# Mutating a nanobody against a Corynebacterium DUF2795 protein

The target is a DUF2795 domain-containing protein from Corynebacterium.

Target sequence: MTDVYQEYEWLDAVLPPSVYRDVAEQDYAAGEPESAIANLLEDALEEGAVTPEIVQRLKREYSSDPFIGPVIEICERKLAAGELS

Starting nanobody, numbered sequentially along the chain: QVQLVESGGGMVQPGGSLRLSCAASGFTISKAIMSWVRRAPGKGPEWVSTIFRYQGFTSYAESVEGRFTISRDNAKNTLYLQMNSLKPEDTALYYCAKDGASFFGGGGGYWGQGTQVTVSS

A model of the two together, with the target as the first chain:
Amino acid sequence: MTDVYQEYEWLDAVLPPSVYRDVAEQDYAAGEPESAIANLLEDALEEGAVTPEIVQRLKREYSSDPFIGPVIEICERKLAAGELS
Amino acid sequence: QVQLVESGGGMVQPGGSLRLSCAASGFTISKAIMSWVRRAPGKGPEWVSTIFRYQGFTSYAESVEGRFTISRDNAKNTLYLQMNSLKPEDTALYYCAKDGASFFGGGGGYWGQGTQVTVSS
């Protein structure tokens, strides 16, 4: 099982540099990694950078998280509609 | 400095309505995940509702869904909680929170001082 800090670091590593990190890095540095993941994923949505691989991995552990879960659902809707690629 | 100031609490009878406000300074509210959290007498913190940055999506605790509505006014940099059909079990100190997924545990989360809501006849 990957801890939530490691999950953030993975997400940061796979997203392109065009995705803003400013909000997410503030949360990460403040010890709020779930919020950091949710914010990073939202910034990825704004850039159209969310992939099915990202969504499927996050769903394994975080679909019930009150911050990450709803953003995963948004990502799924956008992917199904062909709006992210 | 990030500051959050809650207001709009008070006493109301069951079935009544209140609108809570949370005035934010030190950051732009539309660029943060914003939440309402409450603490009832003798209980720990309970998540109530969250509004997200992307397209303003919202989520609610099961106990308040259909009765409470979270919203924000970006021009006033203010978060709101419209509470309808209030019940005695909604009695609590209500806080707004910035970006905190780890309420009370992670350090770095930001909260206001809270506004008291009391629902009684």

All structures here are computed models, and effects on binding are predicted from them, not measured.

## Step 1: Leu53 and Lys99

The starting nanobody, the first template, receives leucine in place of Arg53 in CDR2 and lysine in place of Asp99 in CDR3. Arg53 hydrogen-bonds to the target's Asn39 and forms salt bridges with its Glu42 and Asp43; Asp99 lies near the like-charged target Asp27.

The pair comes out behind in the prediction, with no reliable binding geometry. Losing the salt bridges probably outweighs any relief of repulsion.

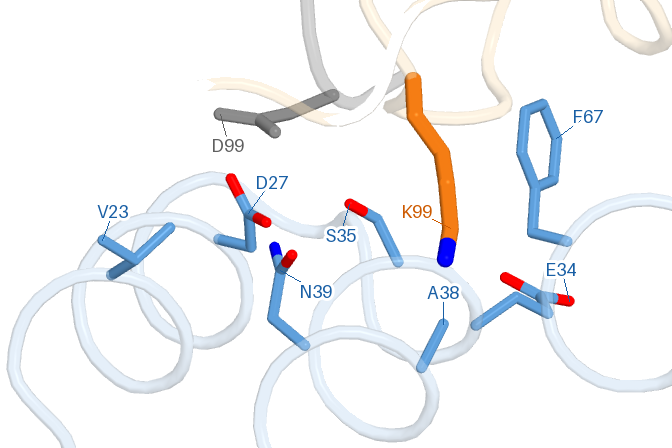
Lysine (orange) in place of Asp99 (gray), with target residues including Asp27 and Ser35 in blue. In every panel, a dashed line is a polar contact in that particular model; a bond that most other predictions lack is treated as absent in the text.

## Step 2: Pro54 and Gln107

Proline goes in place of Tyr54, and glutamine in place of Gly107. Tyr54 hydrogen-bonds through its backbone to target Glu42 and rests against target Leu45, Glu46, Ile74 and Lys78; Gly107 grazes target Ala30 and Glu32.

These mutations are expected to hurt and are dropped. The complex is uncertain, but proline lacks an amide hydrogen and may break the backbone bond.

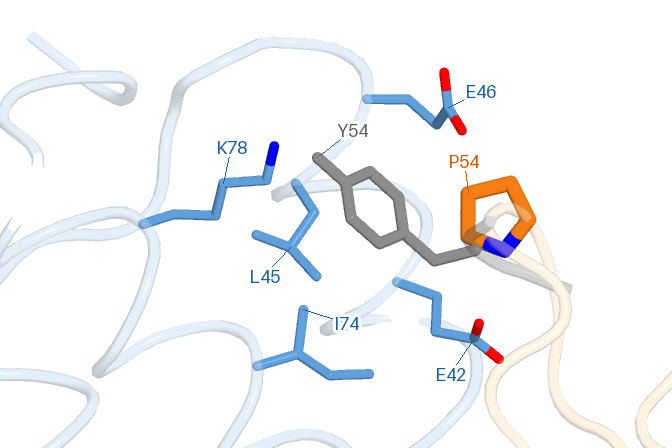
Proline in place of Tyr54, overlaid on the template's pose beside target Glu42, Leu45 and Glu46.

## Step 3: Lys100

CDR3 takes lysine in place of Gly100, which skims the target's Glu32, Ser35 and Phe67.

This is predicted to diminish binding, so glycine stays. No dependable placement emerges; perhaps the long side chain lacks room.

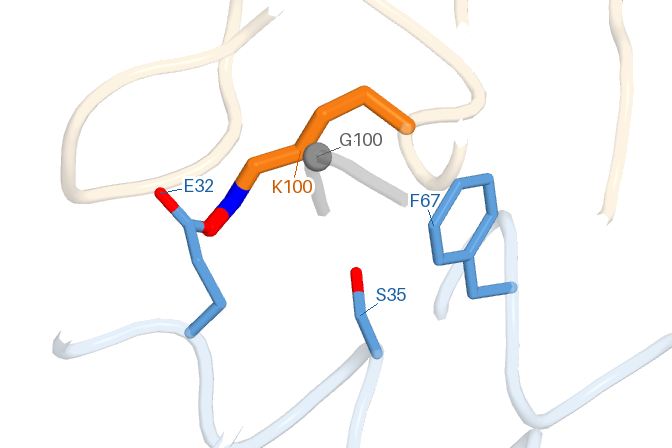
Lysine in place of Gly100, with target Glu32, Ser35 and Phe67.

## Step 4: Leu52 and Glu55

CDR2 receives leucine in place of Phe52, which lies against target Glu42, Phe67, Pro70 and Val71, and glutamate in place of Gln55, which just reaches target Lys78.

The variant comes out far ahead in the prediction and becomes the template. Leu52 meets target Glu42, Val71 and Ile74, while Glu55 has no lasting partner. The binder shifts, bringing its Trp47 and Thr50 onto target Pro70; Tyr54 trades target Leu45, Ile74 and Lys78 for a hydrogen bond to Asp43. The smaller leucine plausibly permits this reseating, though neither mutation is tested alone.

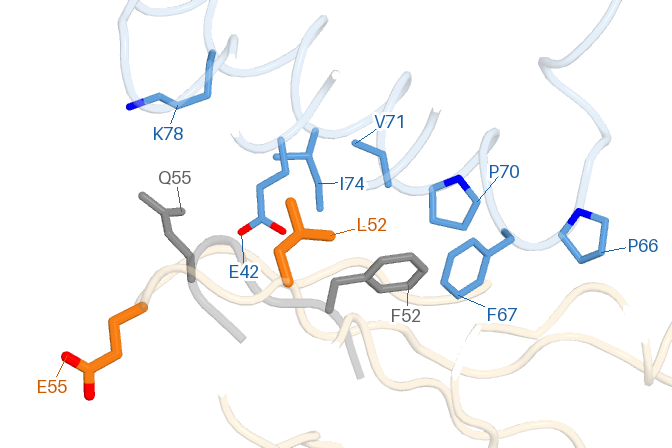
Leucine in place of Phe52 and glutamate in place of Gln55, with target Glu42, Val71, Ile74 and Lys78.

## Step 5: Leu33, Phe52, Leu55 and Ala100

This step puts leucine in place of Ile33, phenylalanine in place of Leu52, leucine in place of Glu55 and alanine in place of Gly100. On the target, CDR1's Ile33 covers Ala38, Asn39 and Phe67, Leu52 meets Glu42, Val71 and Ile74, and Gly100 brushes Phe67; Glu55 is unengaged.

The combination is expected to hurt badly and is discarded. Without a trustworthy pose, disturbed packing at binder positions 33 and 52 is only a conjecture.

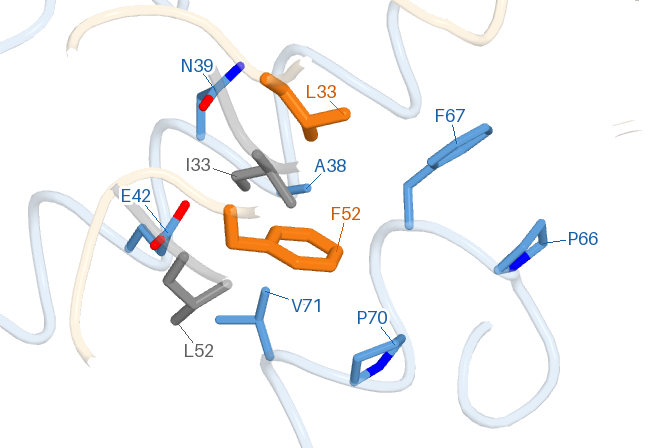
Phenylalanine in place of Leu52 and leucine in place of Ile33, with target Ala38, Phe67 and Val71.

## Step 6: Phe52, Ile54, Val57 and Ala100

The template takes phenylalanine in place of Leu52, isoleucine in place of Tyr54, valine in place of Phe57 and alanine in place of Gly100. Their target contacts include Val71 for Leu52, Glu42 and Asp43 for Tyr54, Leu45, Ile74 and Lys78 for Phe57, and faintly Phe67 for Gly100.

Falling far behind in the prediction, the variant is set aside. It cannot be placed reliably; reshaping so much of CDR2 may spoil the fit.

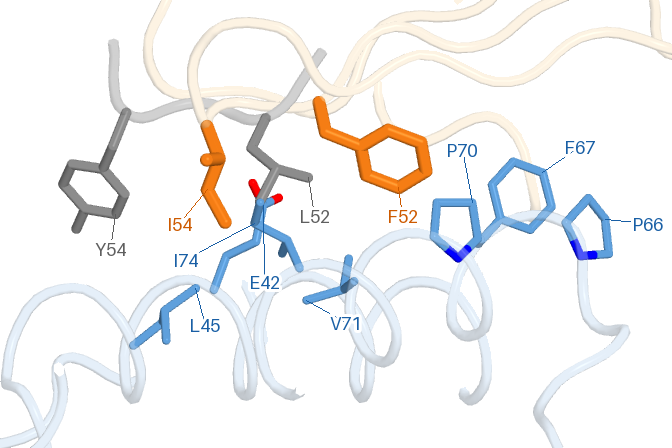
Phenylalanine in place of Leu52 and isoleucine in place of Tyr54, with target Glu42, Leu45 and Val71.

## Step 7: Lys54 and His99

Lysine goes in place of Tyr54, which touches target Glu42, Asp43 and Glu46, and histidine in place of Asp99, which touches target Ser35 near the acidic Asp27 and Glu32.

Predicted binding is about unchanged, and the template stands. In a shifted pose, Lys54 keeps the backbone bond to target Glu42 but loses Asp43, while His99 leans on target Phe67. Gains and losses may cancel.

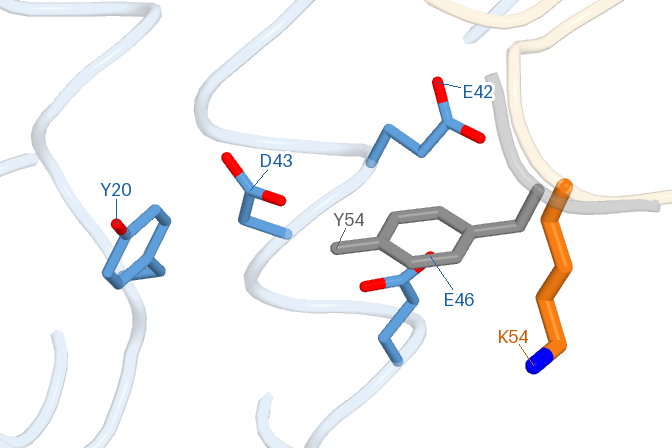
Lysine in place of Tyr54, with target Glu42, Asp43 and Glu46.

## Step 8: His54

The sole mutation is histidine in place of Tyr54, whose contacts include a hydrogen bond to target Asp43.

The prediction is roughly level, so tyrosine stays. His54 keeps the backbone bond and hydrogen-bonds to target Glu42 instead of Asp43, suggesting that the backbone matters more here than the particular ring.

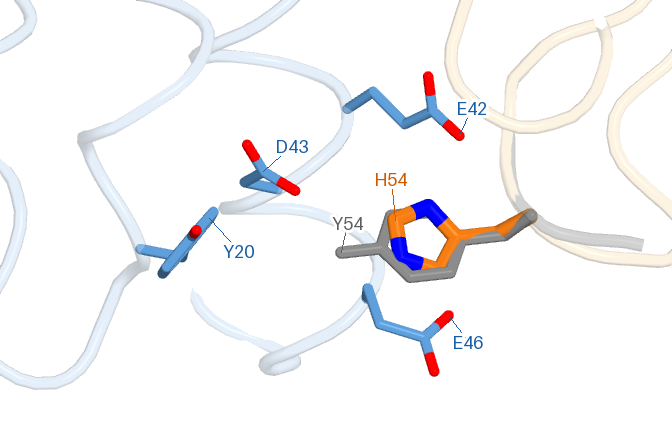
Histidine in place of Tyr54, with target Glu42, Asp43 and Glu46.

## Step 9: Leu33

CDR1 receives leucine in place of Ile33, which nestles against target Ala38, Asn39 and Phe67.

The mutation is predicted to diminish binding and is not kept. Leu33 only grazes target Phe67. Although the residues are isomers, isoleucine's branch near the backbone seems to fill this site better.

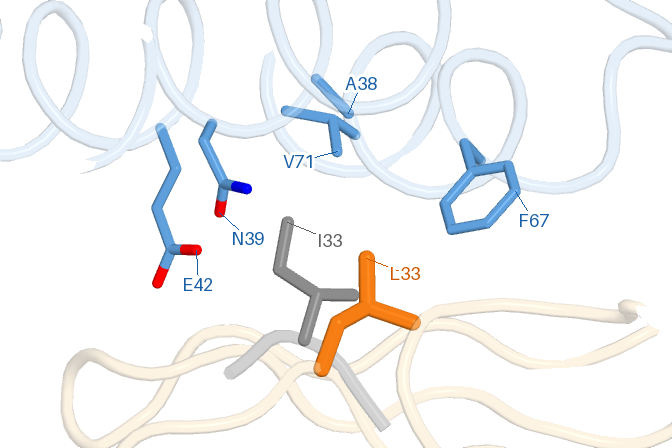
Leucine in place of Ile33, with target Ala38, Asn39 and Phe67.

## Step 10: Trp33, Lys52, Phe54 and Lys57

The binder takes tryptophan in place of Ile33, lysine in place of Leu52, phenylalanine in place of Tyr54 and lysine in place of Phe57. The outgoing residues touch, among others, target Phe67, Val71, Asp43 and Ile74, respectively.

This set is expected to hurt greatly and is abandoned. No credible complex results, possibly because bulk and charge intrude on nonpolar contacts.

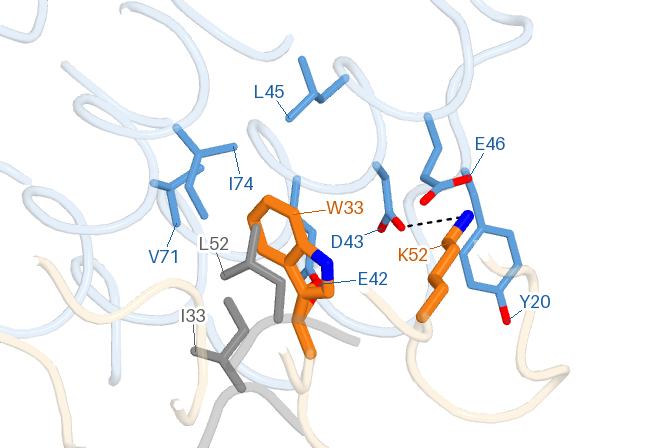
Tryptophan in place of Ile33 and lysine in place of Leu52, with target Glu42, Val71 and Ile74.

## Step 11: Lys50

CDR2 takes lysine in place of Thr50, which rests on target Pro70.

The variant comes out far behind in the prediction, and threonine remains. The pose is unresolved, but a long, charged side chain probably suits this nonpolar patch poorly.

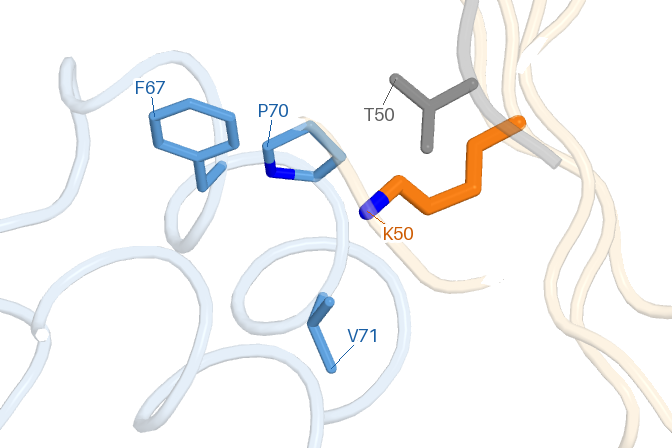
Lysine in place of Thr50, with target Phe67, Pro70 and Val71.

## Step 12: Asn99

Asparagine goes in place of Asp99, which contacts target Ser35 close to target Asp27 and Glu32.

Predicted to boost binding, this mutation enters the template. Asn99 hydrogen-bonds to target Ser35 and touches Phe67, although binder Phe104 leaves target Pro66. The neutral amide likely relieves repulsion while fitting the site; the earlier lysine and histidine variants, each carrying another mutation, removed the acid without net gain.

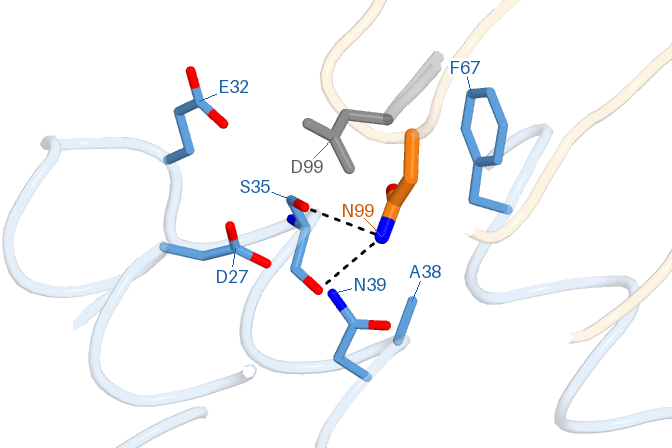
Asparagine in place of Asp99, with target Asp27, Glu32, Ser35 and Phe67.

## Step 13: Phe52 and Tyr57

The new template receives phenylalanine in place of Leu52, which meets target Glu42, Val71 and Ile74, and tyrosine in place of Phe57, which meets target Leu45, Ile74 and Lys78.

The pair is predicted to diminish binding sharply and is dropped. Tyr57 hydrogen-bonds to target Arg77, but Phe52 resumes its original contacts, and binder Trp47 and Thr50 leave target Pro70. This reversal of step 4's shift casts suspicion on the ring at position 52.

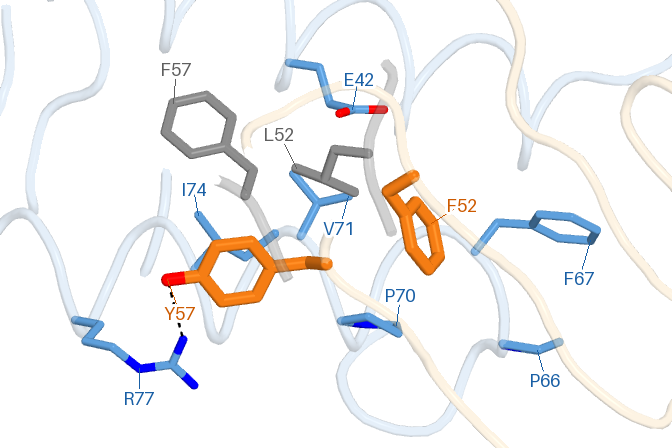
Phenylalanine in place of Leu52 and tyrosine in place of Phe57, with target Phe67, Pro70 and Arg77.

## Step 14: Leu33, Asp35, Lys53 and Phe54

This step puts leucine in place of Ile33, aspartate in place of the binder's Ser35, lysine in place of Arg53 and phenylalanine in place of Tyr54. The first two outgoing residues touch target Phe67, with serine also hydrogen-bonding to the target's Pro66 backbone; the others engage target Glu42 and Asp43.

The variant lands far behind in the prediction, leaving the template intact. Its placement is uncertain; Leu33 is already unfavorable alone, and lysine may not reproduce arginine's hydrogen bonds.

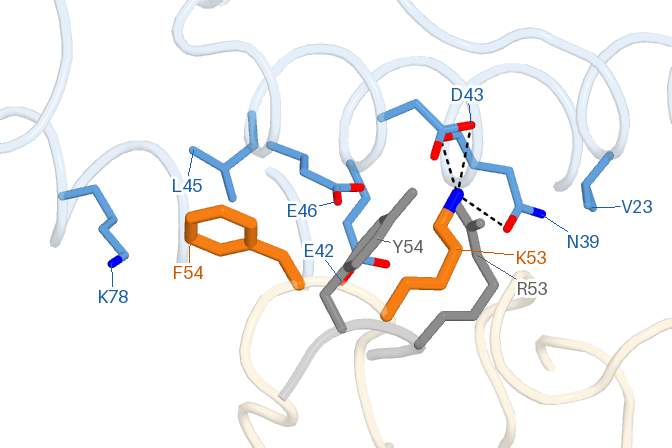
Lysine in place of Arg53 and phenylalanine in place of Tyr54, with target Asn39, Glu42 and Asp43.

## Step 15: Ala100

CDR3 takes alanine in place of Gly100, which lightly contacts target Ser35 and Phe67.

This is expected to make little difference, and the template holds. Ala100 brushes target Phe67, and binder Phe104 regains target Pro66. A methyl group apparently fits where lysine does not.

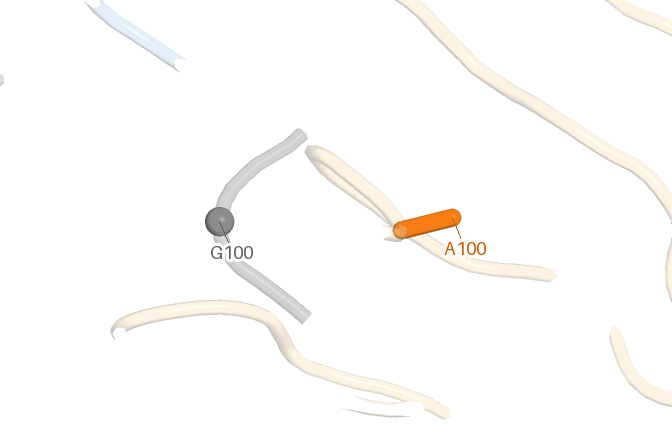
Alanine in place of Gly100, with the template overlaid on the new pose.

## Step 16: His54, Gln55, Thr57 and Ala100

The mutations are histidine in place of Tyr54, glutamine in place of Glu55, threonine in place of Phe57 and alanine in place of Gly100. Tyr54 touches target Glu42, Asp43 and Glu46, and Phe57 target Leu45, Ile74 and Lys78; the other two make little contact.

The combination comes out ahead in the prediction and is kept. His54 preserves the bonds to target Glu42 and Asp43, Gln55 hydrogen-bonds to target Glu46, Thr57 touches target Ile74, and Ala100 skims target Phe67. Binder Asn99 gains a hydrogen bond to target Glu32. Since His54 and Ala100 are each neutral alone, the gain may come from positions 55 or 57, perhaps because an amide suits the acidic surface.

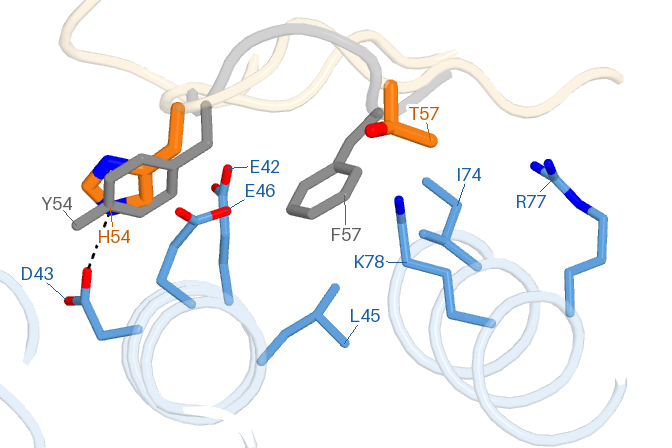
Histidine in place of Tyr54 and threonine in place of Phe57, with target Glu42, Asp43, Glu46 and Ile74.

## The resulting design

The best design combines steps 4, 12 and 16 and comes out far ahead of the start in the prediction, with a confidently modelled interface. It carries Leu52, His54, Thr57, Asn99 and Ala100, while position 55 has returned to glutamine.

Final sequence: QVQLVESGGGMVQPGGSLRLSCAASGFTISKAIMSWVRRAPGKGPEWVSTILRHQGTTSYAESVEGRFTISRDNAKNTLYLQMNSLKPEDTALYYCAKNAASFFGGGGGYWGQGTQVTVSS

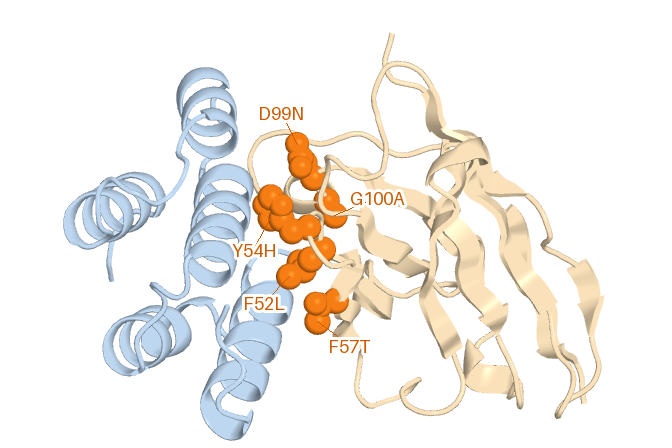
The final complex, with the target pale blue, the binder pale orange and side chains that differ from the start as orange spheres.

## What this target wants

Against the target's nonpolar Ala38, Phe67, Pro70, Val71 and Ile74, the predictions favor compact, uncharged binder residues: Ile33, Thr50 and Leu52, flanked by framework Trp47. Against its Asn39, Glu42, Asp43 and Glu46, they favor hydrogen-bond donors: Arg53 with its salt bridges, the backbone of tyrosine or histidine at 54, and possibly Gln55. In CDR3 they favor neutral asparagine at 99 and a small residue at 100.

Single mutations argue against leucine at binder position 33, lysine at 50 or 100, and aspartate at 99. Combined mutations suggest, less firmly, avoiding phenylalanine at 52, proline at 54 and the loss of Arg53.